Side-chain edits in a minibinder against a calmodulin-like protein

A methionine at the very end of the target chain lies within reach of both helices of the starting binder. The target is the neo-calmodulin-like protein of Asterias, possibly a single domain of it, and the binder has 78 residues. All structures and outcomes here are model predictions, and none comes from an experiment.

Target sequence: MANPRYDAAFALFDADKDGKVSKSEFGAALKKLGRDPTELQLTELMKQVDKDANGFIDKNEFYQMMEAQKGKEKQNMQEAFKKFDKDGNGYISKSELKETMKGLGVTLTDADVVDIIKNVDVDHDGRISFAEFEKMMDNM

Starting binder: SPILIAMLLAASLFLIILIMVKEIRLRRSEEEGDEGLTEEERKKKIKKLKRDIKRIKKALKKLEKERFVDMLMNMMNQ

Computed backbone of the complex, before any changes:
Amino acid sequence: MANPRYDAAFALFDADKDGKVSKSEFGAALKKLGRDPTELQLTELMKQVDKDANGFIDKNEFYQMMEAQKGKEKQNMQEAFKKFDKDGNGYISKSELKETMKGLGVTLTDADVVDIIKNVDVDHDGRISFAEFEKMMDNM
Amino acid sequence: SPILIAMLLAASLFLIILIMVKEIRLRRSEEEGDEGLTEEERKKKIKKLKRDIKRIKKALKKLEKERFVDMLMNMMNQ
């Protein structure tokens, strides 16, 4: 089953395109991305992800890793959502969107706000729910 | 760190909204025109909006990479 986000993430590490990633390939890729993991750290990563202990992470094991992290990601998304949902009611209103963007240096017209809400407001309630926020982040 | 990840997600949301704003403004400029602008000024605005959208989309992909890499580093430190 194809997942473009997971495929793109896997491609960061599968340098030789053989469909699997070794510990050394993880290390090399992370160094290229500005990190410097120790050998012990890389061993710990492989321990958590390489379920069949064959020394490689295939796409299926990688997908399982990404799915296992979704609970933590949802928690982090809830914290990010709170920075926009100023009154804490579980929604981002038109006025909150306009105010938040203005505070970040972007002035939205009323027409801008209407069109933004129209693009993301699946429930047609004139607000952005956490579920709609999750969809926006997932479609990146 | 959980604080860093939340900041990267909030930045990603800001960039997604900014893309939407610029795409909406681009569509209006192309379809409806701009009051008070010459045709040359309008064409410059459209070109800048297109360039900005491309640059912001690239920055968004970089933030996604950073969040993923941070997730991996956090897993290594357990």
């Amino acid at each position: 089953m194809a997942n473009p986000r997971y495929d793109a993430a896997f491609a960061l590490f599968d340098a030789d395109k053989d469909g699997k990633v070794s510990k050394s390939e993880f290390g090399a890729a992370l160094k290229k991305l500005g990190r410097d993991p120790t050998e012990l750290q890389l061993t710990e990563l492989m321990k958590q992800v390489d379920k069949d202990a064959n020394g490689f992470i295939d796409k299926n094991e990688f997908y399982q890793m990404m799915e296992a992290q979704k609970g933590k990601e949802k928690q982090n998304m809830q914290e990010a959502f709170k920075k926009f949902d100023k009154d804490g009611n579980g929604y981002i209103s038109k006025s909150e969107l306009k105010e938040t963007m203005k505070g970040l240096g972007v002035t939205l017209t009323d027409a801008d706000v209407v069109d933004i809400i129209k693009n993301v407001d699946v429930d047609h309630d004139g607000r952005i729910s956490f579920a709609e926020f999750e969809k926006m982040m997932d479609n990146m | 760190s959980p604080i860093l990840i939340a900041m990267l997600l909030a930045a990603s949301l800001f960039l997604i909204i900014l893309i939407m704003v610029k795409e909406i403004r681009l569509r209006r400029s192309e379809e409806e025109g701009d009051e008070g602008l010459t045709e040359e000024e309008r064409k410059k605005k459209i070109k800048k909006l297109k360039r900005d959208i491309k640059r912001i989309k690239k920055a968004l992909k970089k933030l996604e990479k950073e969040r993923f890499v941070d997730m991996l580093m956090n897993m290594m430190n357990q």

The binder's first helix lies mainly against the target's C-terminal half, and the end of its second helix against the N-terminal half. Each variant is made from and compared with the reference, the best design up to that point. Edited residues always belong to the binder, and the residues they contact belong to the target.

Variant 1 is A10M/I16M/M20R. In the starting design A10 touches target A80, I16 meets M136, M137 and M140, and M20 meets I116, V120 and M136. The predicted effect is strongly positive, and this variant becomes the reference. The binder repositions, with M10 reaching target M77, A80, F81, F84 and F133, M16 lying against R5 and M140, and R20 finding no consistent partner. The flexible methionine at position 10 probably fills hydrophobic space that alanine cannot reach, although the edits are not tested separately.

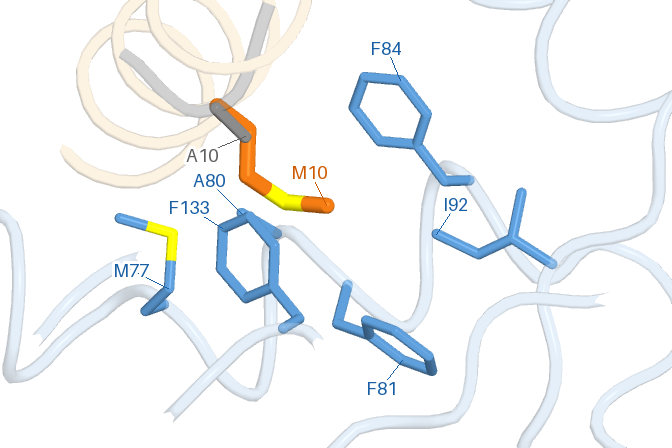
A10M among target M77, A80, F81, F84 and F133, with the old binder overlaid on the new pose, the old side chain gray, the new one orange and target residues blue. Here and below, any dashes link polar atoms that lie close in one sampled model; the description keeps to bonds found in a majority of the models.

Variant 2 is I17F/F68L/D70N. I17 now contacts target N119 and M136, F68 contacts F13, F62 and M66, and D70 forms a salt bridge with R35. The variant outperforms the reference in silico and replaces it, so all three edits carry forward. F17 extends to target V120 and M140, L68 sits against A9, F13 and M66, and N70 only grazes R35. Binder R20 also gains a hydrogen bond to the backbone of target N139. Better nonpolar packing may outweigh the lost salt bridge.

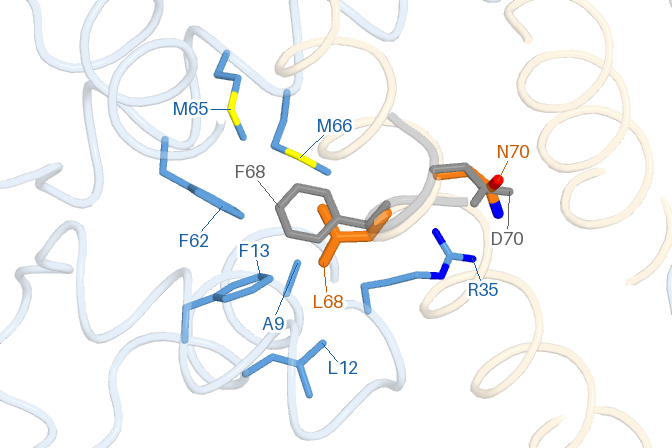
F68L and D70N with target A9, F13, R35, F62 and M66.

Variant 3 is P2L/R20F/K22F. P2 brushes target N76, R20 bonds to the N139 backbone, and K22 pairs with D112 and D115. Predicted binding is weaker. L2 remains marginal, F20 has no lasting contact, and F22 scarcely reaches the aspartates. The likely cost is giving up polar interactions for rings that find nothing to bury against.

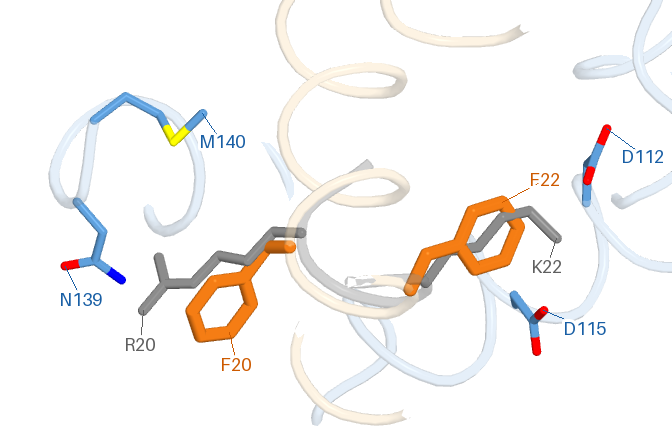
K22F and R20F with target D112, D115, N139 and M140.

Variant 4, A11L/R20L/L68Q, changes the alanine beside target M101, the arginine bonded to N139, and the leucine against A9, F13 and M66. It underperforms severely in silico. No reliable binding arrangement emerges, so new contacts cannot be assigned. Crowding at position 11 and a polar amide in the nonpolar site at 68 are possible causes.

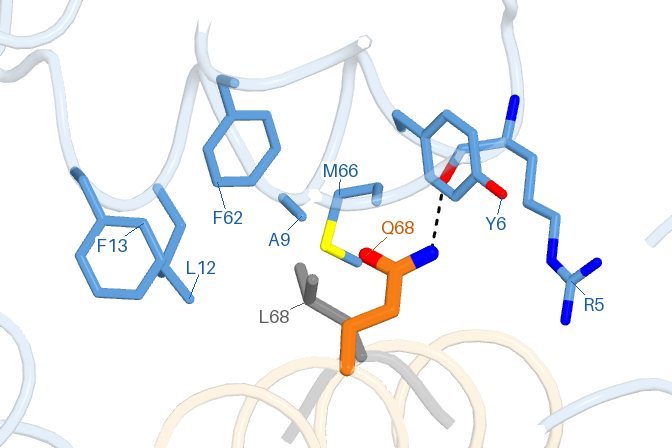
L68Q with target A9, L12, F13, F62 and M66.

Variant 5 is A11R/F17L/I56T. A11 adjoins target M101, F17 spans N119, V120, M136 and M140, and I56 is at the fringe of D112. The set is predicted to destabilize the complex greatly. R11 lies against target L104, L17 turns toward I116 and F133 while leaving N119 and M140, and T56 has no regular partner. Both enlargements of A11 accompany large predicted losses, suggesting limited room there, though neither is isolated.

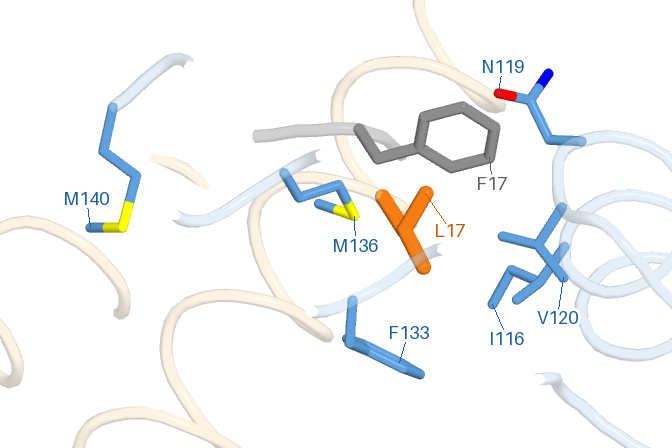
F17L with target I116, N119, V120, F133, M136 and M140.

Variant 6 is M7Q/M10Y/N70E. M7 rests on target A80, K83, F84 and L104, M10 occupies the neighboring phenylalanine cluster, and N70 grazes R35. The predicted effect is strongly negative. Q7 disengages, and Y10 touches only target K83 and F84. E70 restores a salt bridge to R35, which apparently cannot make up for the nonpolar contact lost with the methionines.

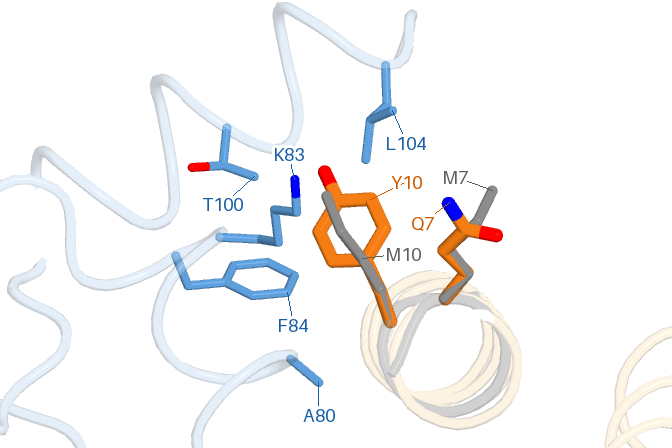
M10Y and M7Q with target A80, K83, F84 and L104, the old binder overlaid on the new pose.

In variant 7, F17S/N70Y/M76Y, the edits replace the ring near target V120 and M136, the asparagine near R35, and a methionine against L30, P37, Q41 and L45. The model predicts weaker binding. S17 hydrogen-bonds to target N119 and Y70 to R35, but position 17 loses its hydrophobic partners and Y76 misses L30. The new hydrogen bonds seem worth less than the packing they displace.

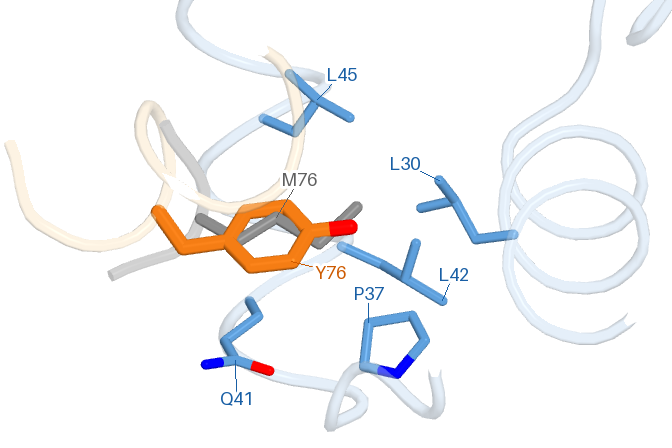
M76Y with target L30, P37, Q41 and L45.

Variant 8 is L18H/L68M/V69I. L18 contacts target D112 and I116, L68 contacts A9, F13 and M66, and V69 contacts L30, L33 and R35. It underperforms in silico. H18 adds a hydrogen bond to target D112, while M68 loses M66 and I69 loses L30. Even conservative swaps may loosen the fit of the second helix, although the histidine could also contribute.

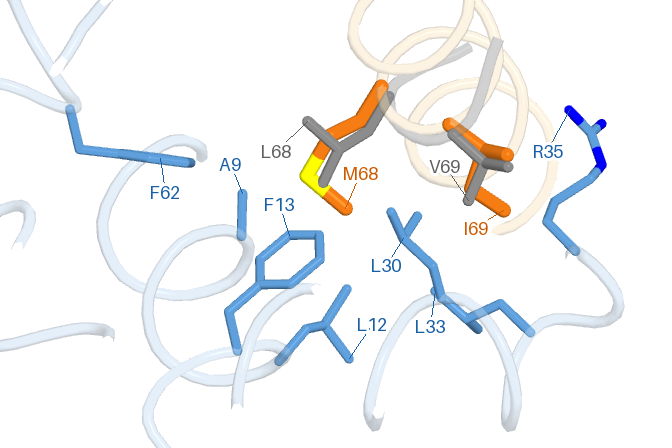
L68M and V69I with target A9, F13, L30, L33 and R35.

Variant 9 is F14P/F17Y/L68Y. F14 sits among target F84, L97, M101, I116, I128, F133 and M136, F17 lies by V120 and M136, and L68 by F13. Predicted binding is much weaker. P14 retains only target I116 and F133. Y17 bonds to the N119 backbone but leaves M136 and M140, and Y68 loses F13. Proline probably both empties the pocket and strains the helix, since it lacks a backbone amide hydrogen.

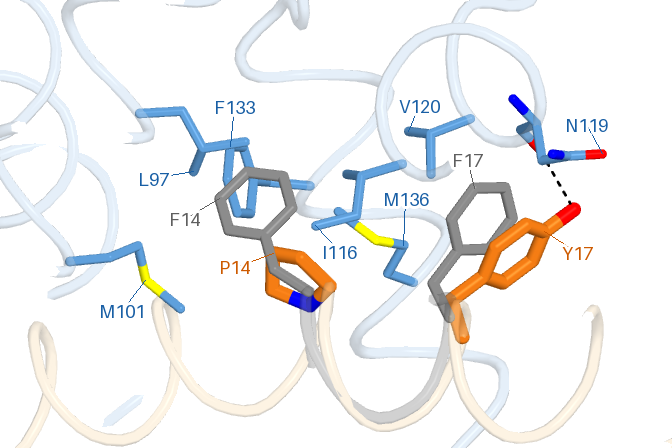
F14P and F17Y with target L97, M101, I116, N119, V120, F133 and M136.

Variant 10 is R25K/R55K/L63W. R25 pairs with target D115, R55 pairs with D112, and L63 touches V106. A large destabilization of the complex is predicted. K25 keeps its salt bridge, K55 does not, and W63 spreads onto target M101 and L104. Binder M7 and F14 lose their contacts with L104 and M101 respectively, so the bulky indole may be competing with the first helix.

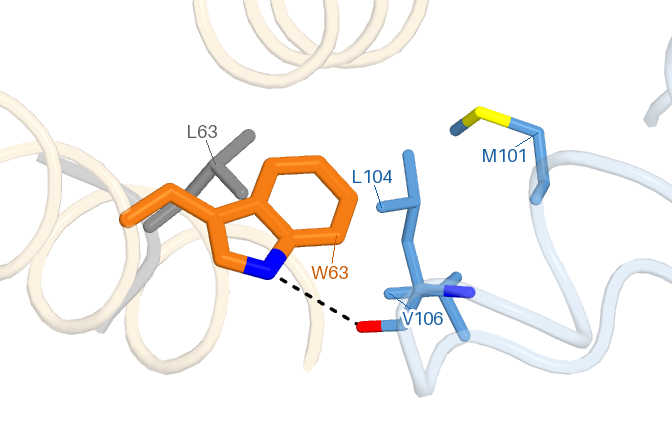
L63W with target M101, L104 and V106.

Variant 11 is M16E/N77K/Q78K. M16 lies against target R5 and M140, N77 hydrogen-bonds to Q41, and Q78 skims E44 and Q48. The predicted effect is essentially neutral, and the reference stays. E16 forms a salt bridge with target R5, K77 loses the hydrogen bond, and K78 just reaches Q41. These positions may be tolerant, or the gain and losses may cancel.

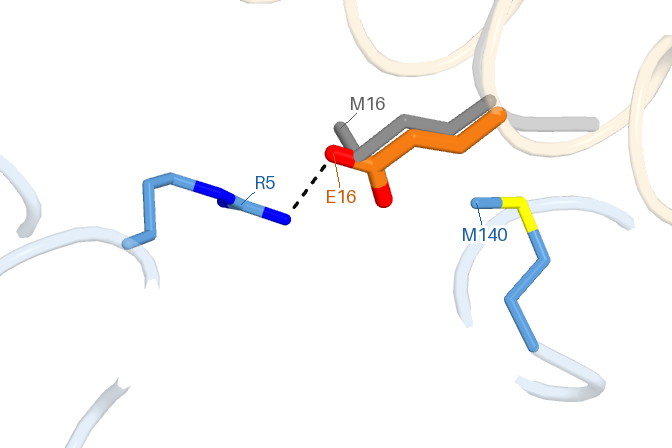
M16E with target R5 and M140.

Variant 12, F14E/L15Q/R25F, alters the phenylalanine in the deep pocket, the leucine against target M101 and V106, and the arginine paired with D115. In silico it underperforms by a wide margin. The binder moves, leaving E14 against target T100 and L104, Q15 without a partner, and F25 against D112. Burying a carboxylate among nonpolar side chains is costly, which probably explains why position 14 leaves the pocket.

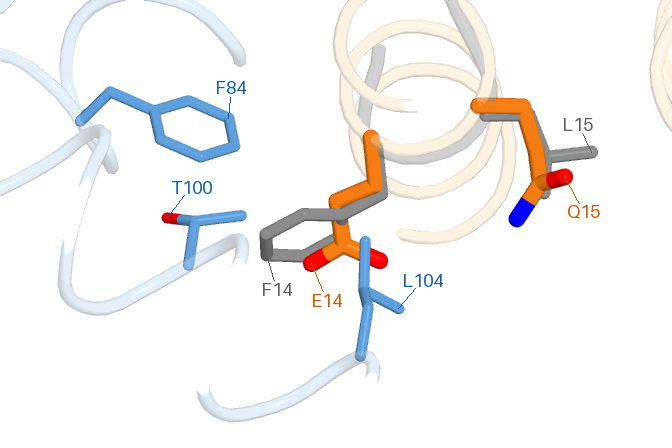
F14E and L15Q with target F84, T100 and L104, the old binder overlaid on the new pose.

Variant 13 is I3E/L9H/V69E. I3 lies along target N76, E79 and K83, L9 along E73 and M77, and V69 against L30, L33 and R35. These edits are predicted to destabilize the complex. E3 disengages, H9 hydrogen-bonds to target E73, and E69 pairs with R35 but loses L30. Again, polar gains do not appear to repay lost nonpolar contact.

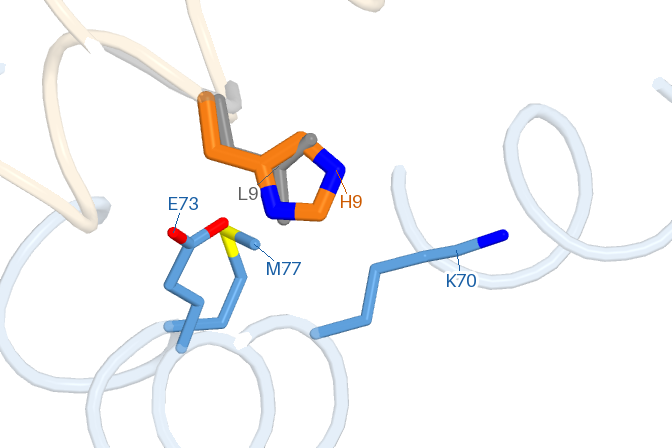
L9H with target K70, E73 and M77.

Variant 14 is P2E/R67L/L72Y. P2 brushes target N76, R67 forms a salt bridge with E73, and L72 sits among F13, F26, L45 and M65. The predicted effect is negative. E2 hydrogen-bonds to target N76, L67 hardly reaches E73, and Y72 gains L30 and F62 while losing L45. The missing salt bridge and a hydroxyl in a hydrophobic pocket are both plausible causes.

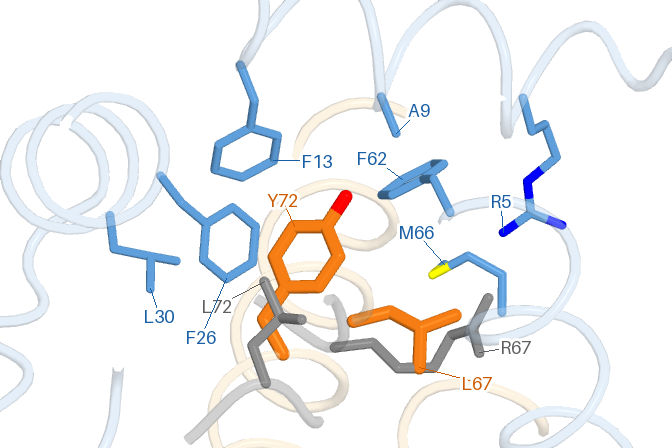
L72Y and R67L with target F13, F26, L30, F62 and M66.

Variant 15 is L9F/L13F/R55M. L9 contacts target E73 and M77, L13 contacts M137 and M140, and R55 pairs with D112. Binding is predicted to be far weaker. F9 keeps only target M77, F13 of the binder adds M136, and M55 has no stable contact. Binder R20 also loses its hydrogen bond. The rings may nudge the first helix out of place, and, as in variant 10, the salt bridge from position 55 is gone.

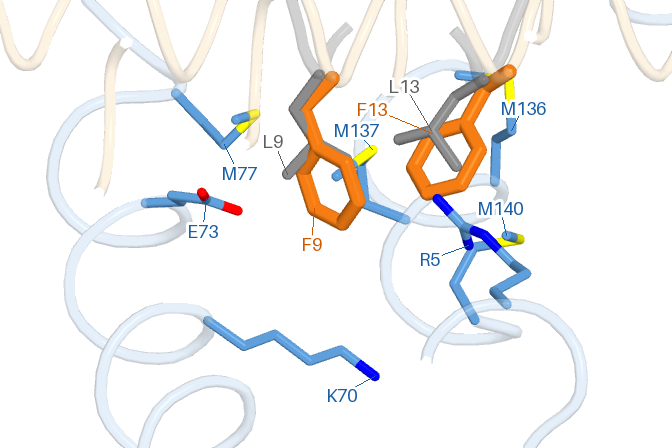
L13F and L9F with target E73, M77, M136, M137 and M140.

Variant 16 is M7L/V21Q/L72M. M7 rests on target A80, K83, F84 and L104, V21 touches N119, and L72 occupies the pocket by F13 and F26. The variant underperforms in silico. L7 and Q21 keep the same partners, and M72 adds target L30 and F62. Apart from binder F14 losing target M101, the contacts offer little explanation.

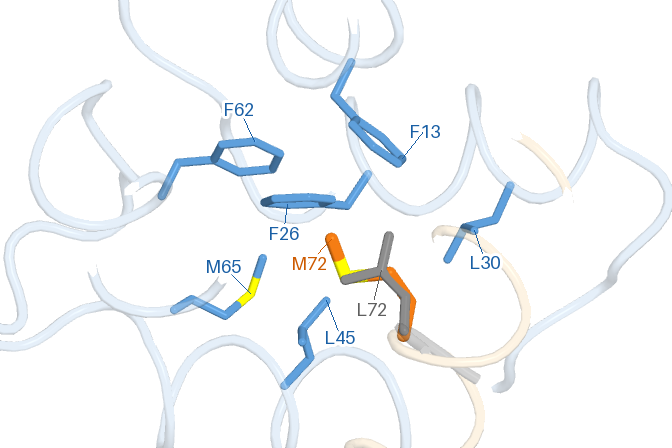
L72M with target F13, F26, L30, L45, F62 and M65.

Variant 17 is L9I/L15M/L18S. The leucines contact, in order, target E73 and M77, M101 and V106, and D112 and I116. The predicted effect is negative and large. I9 and M15 keep their partners, S18 retains only target I116, and binder I3 and I5 lose contacts. Serine covers less surface and favors a helix less than leucine does, but the contacts only partly explain so large a drop.

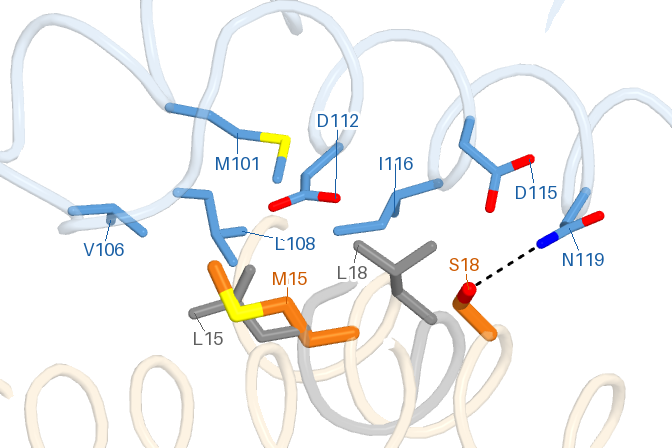
L15M and L18S with target M101, V106, D112 and I116.

Variant 18 is F14I/V21I/M76I. F14 fills the deep pocket, V21 touches target N119, and M76 meets L30, P37, Q41 and L45. Predicted binding is weaker. I14 keeps only target M101, I116 and F133, I21 stays on N119, and I76 loses L30 and P37. Isoleucine is suitably nonpolar at 14 and 76 but probably too short for either site.

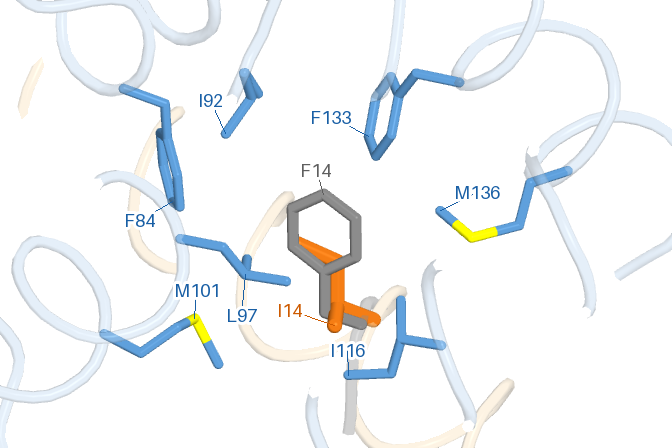
F14I with target F84, L97, M101, I116, F133 and M136.

Variant 19 is L9A/M10A/R20M. L9 contacts target E73 and M77, M10 reaches the phenylalanine cluster, and R20 bonds to N139. The set is predicted to destabilize the complex severely. The binder repositions, with A9 against target N76, A10 touching only A80, and M20 back against I116, V120 and M136. Reverting positions 10 and 20 thus restores their starting contacts, suggesting that they help set the pose, although L9A may share responsibility.

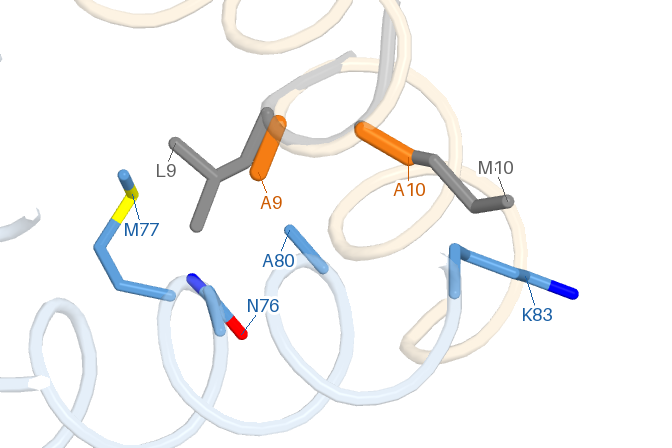
M10A and L9A with target N76, M77, A80 and K83, the old binder overlaid on the new pose.

The best design overall is variant 2, carrying A10M/I16M/I17F/M20R/F68L/D70N. Its interface is modelled with confidence, and its predicted binding is much stronger than that of the starting design.

Final binder: SPILIAMLLMASLFLMFLIRVKEIRLRRSEEEGDEGLTEEERKKKIKKLKRDIKRIKKALKKLEKERLVNMLMNMMNQ

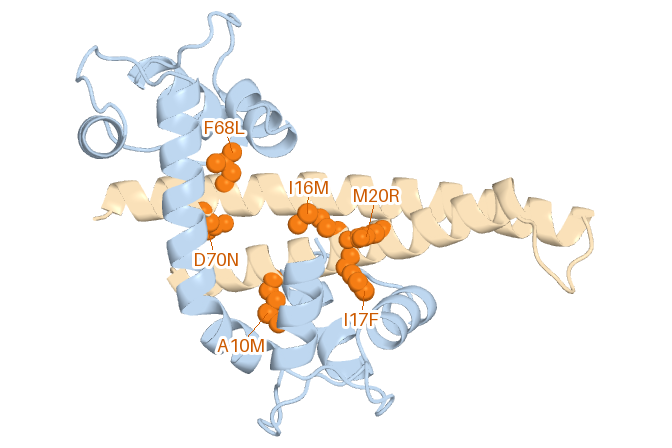
The whole final complex, with the target pale blue, the binder pale orange and side chains that differ from the start as orange spheres.

Because every variant combines edits, preferences at single positions remain inferences. On the binder's first helix, the predictions favor phenylalanine at 14 for the pocket around target L97, M101 and F133, methionine at 10 for the cluster around F81 and F84, and phenylalanine at 17 against V120, M136 and M140. Binder M7, L9, L13, L15 and L18 supply the surrounding packing, and position 11 appears best kept small. On the second helix, they favor L68, V69, L72 and M76 against the nonpolar surface formed by target F13, F26, L30, L45 and M66.

At the edges, the predictions favor keeping binder K22, R25 and R55 opposite target D112 and D115, R67 opposite E73, and R20 by the N139 backbone. Binder positions 16, 77 and 78 appear able to accept charge, at least in combination. The predictions disfavor proline, charge or shorter side chains at 14, added bulk at 11 or 63, and trading hydrophobic packing for an extra hydrogen bond or salt bridge.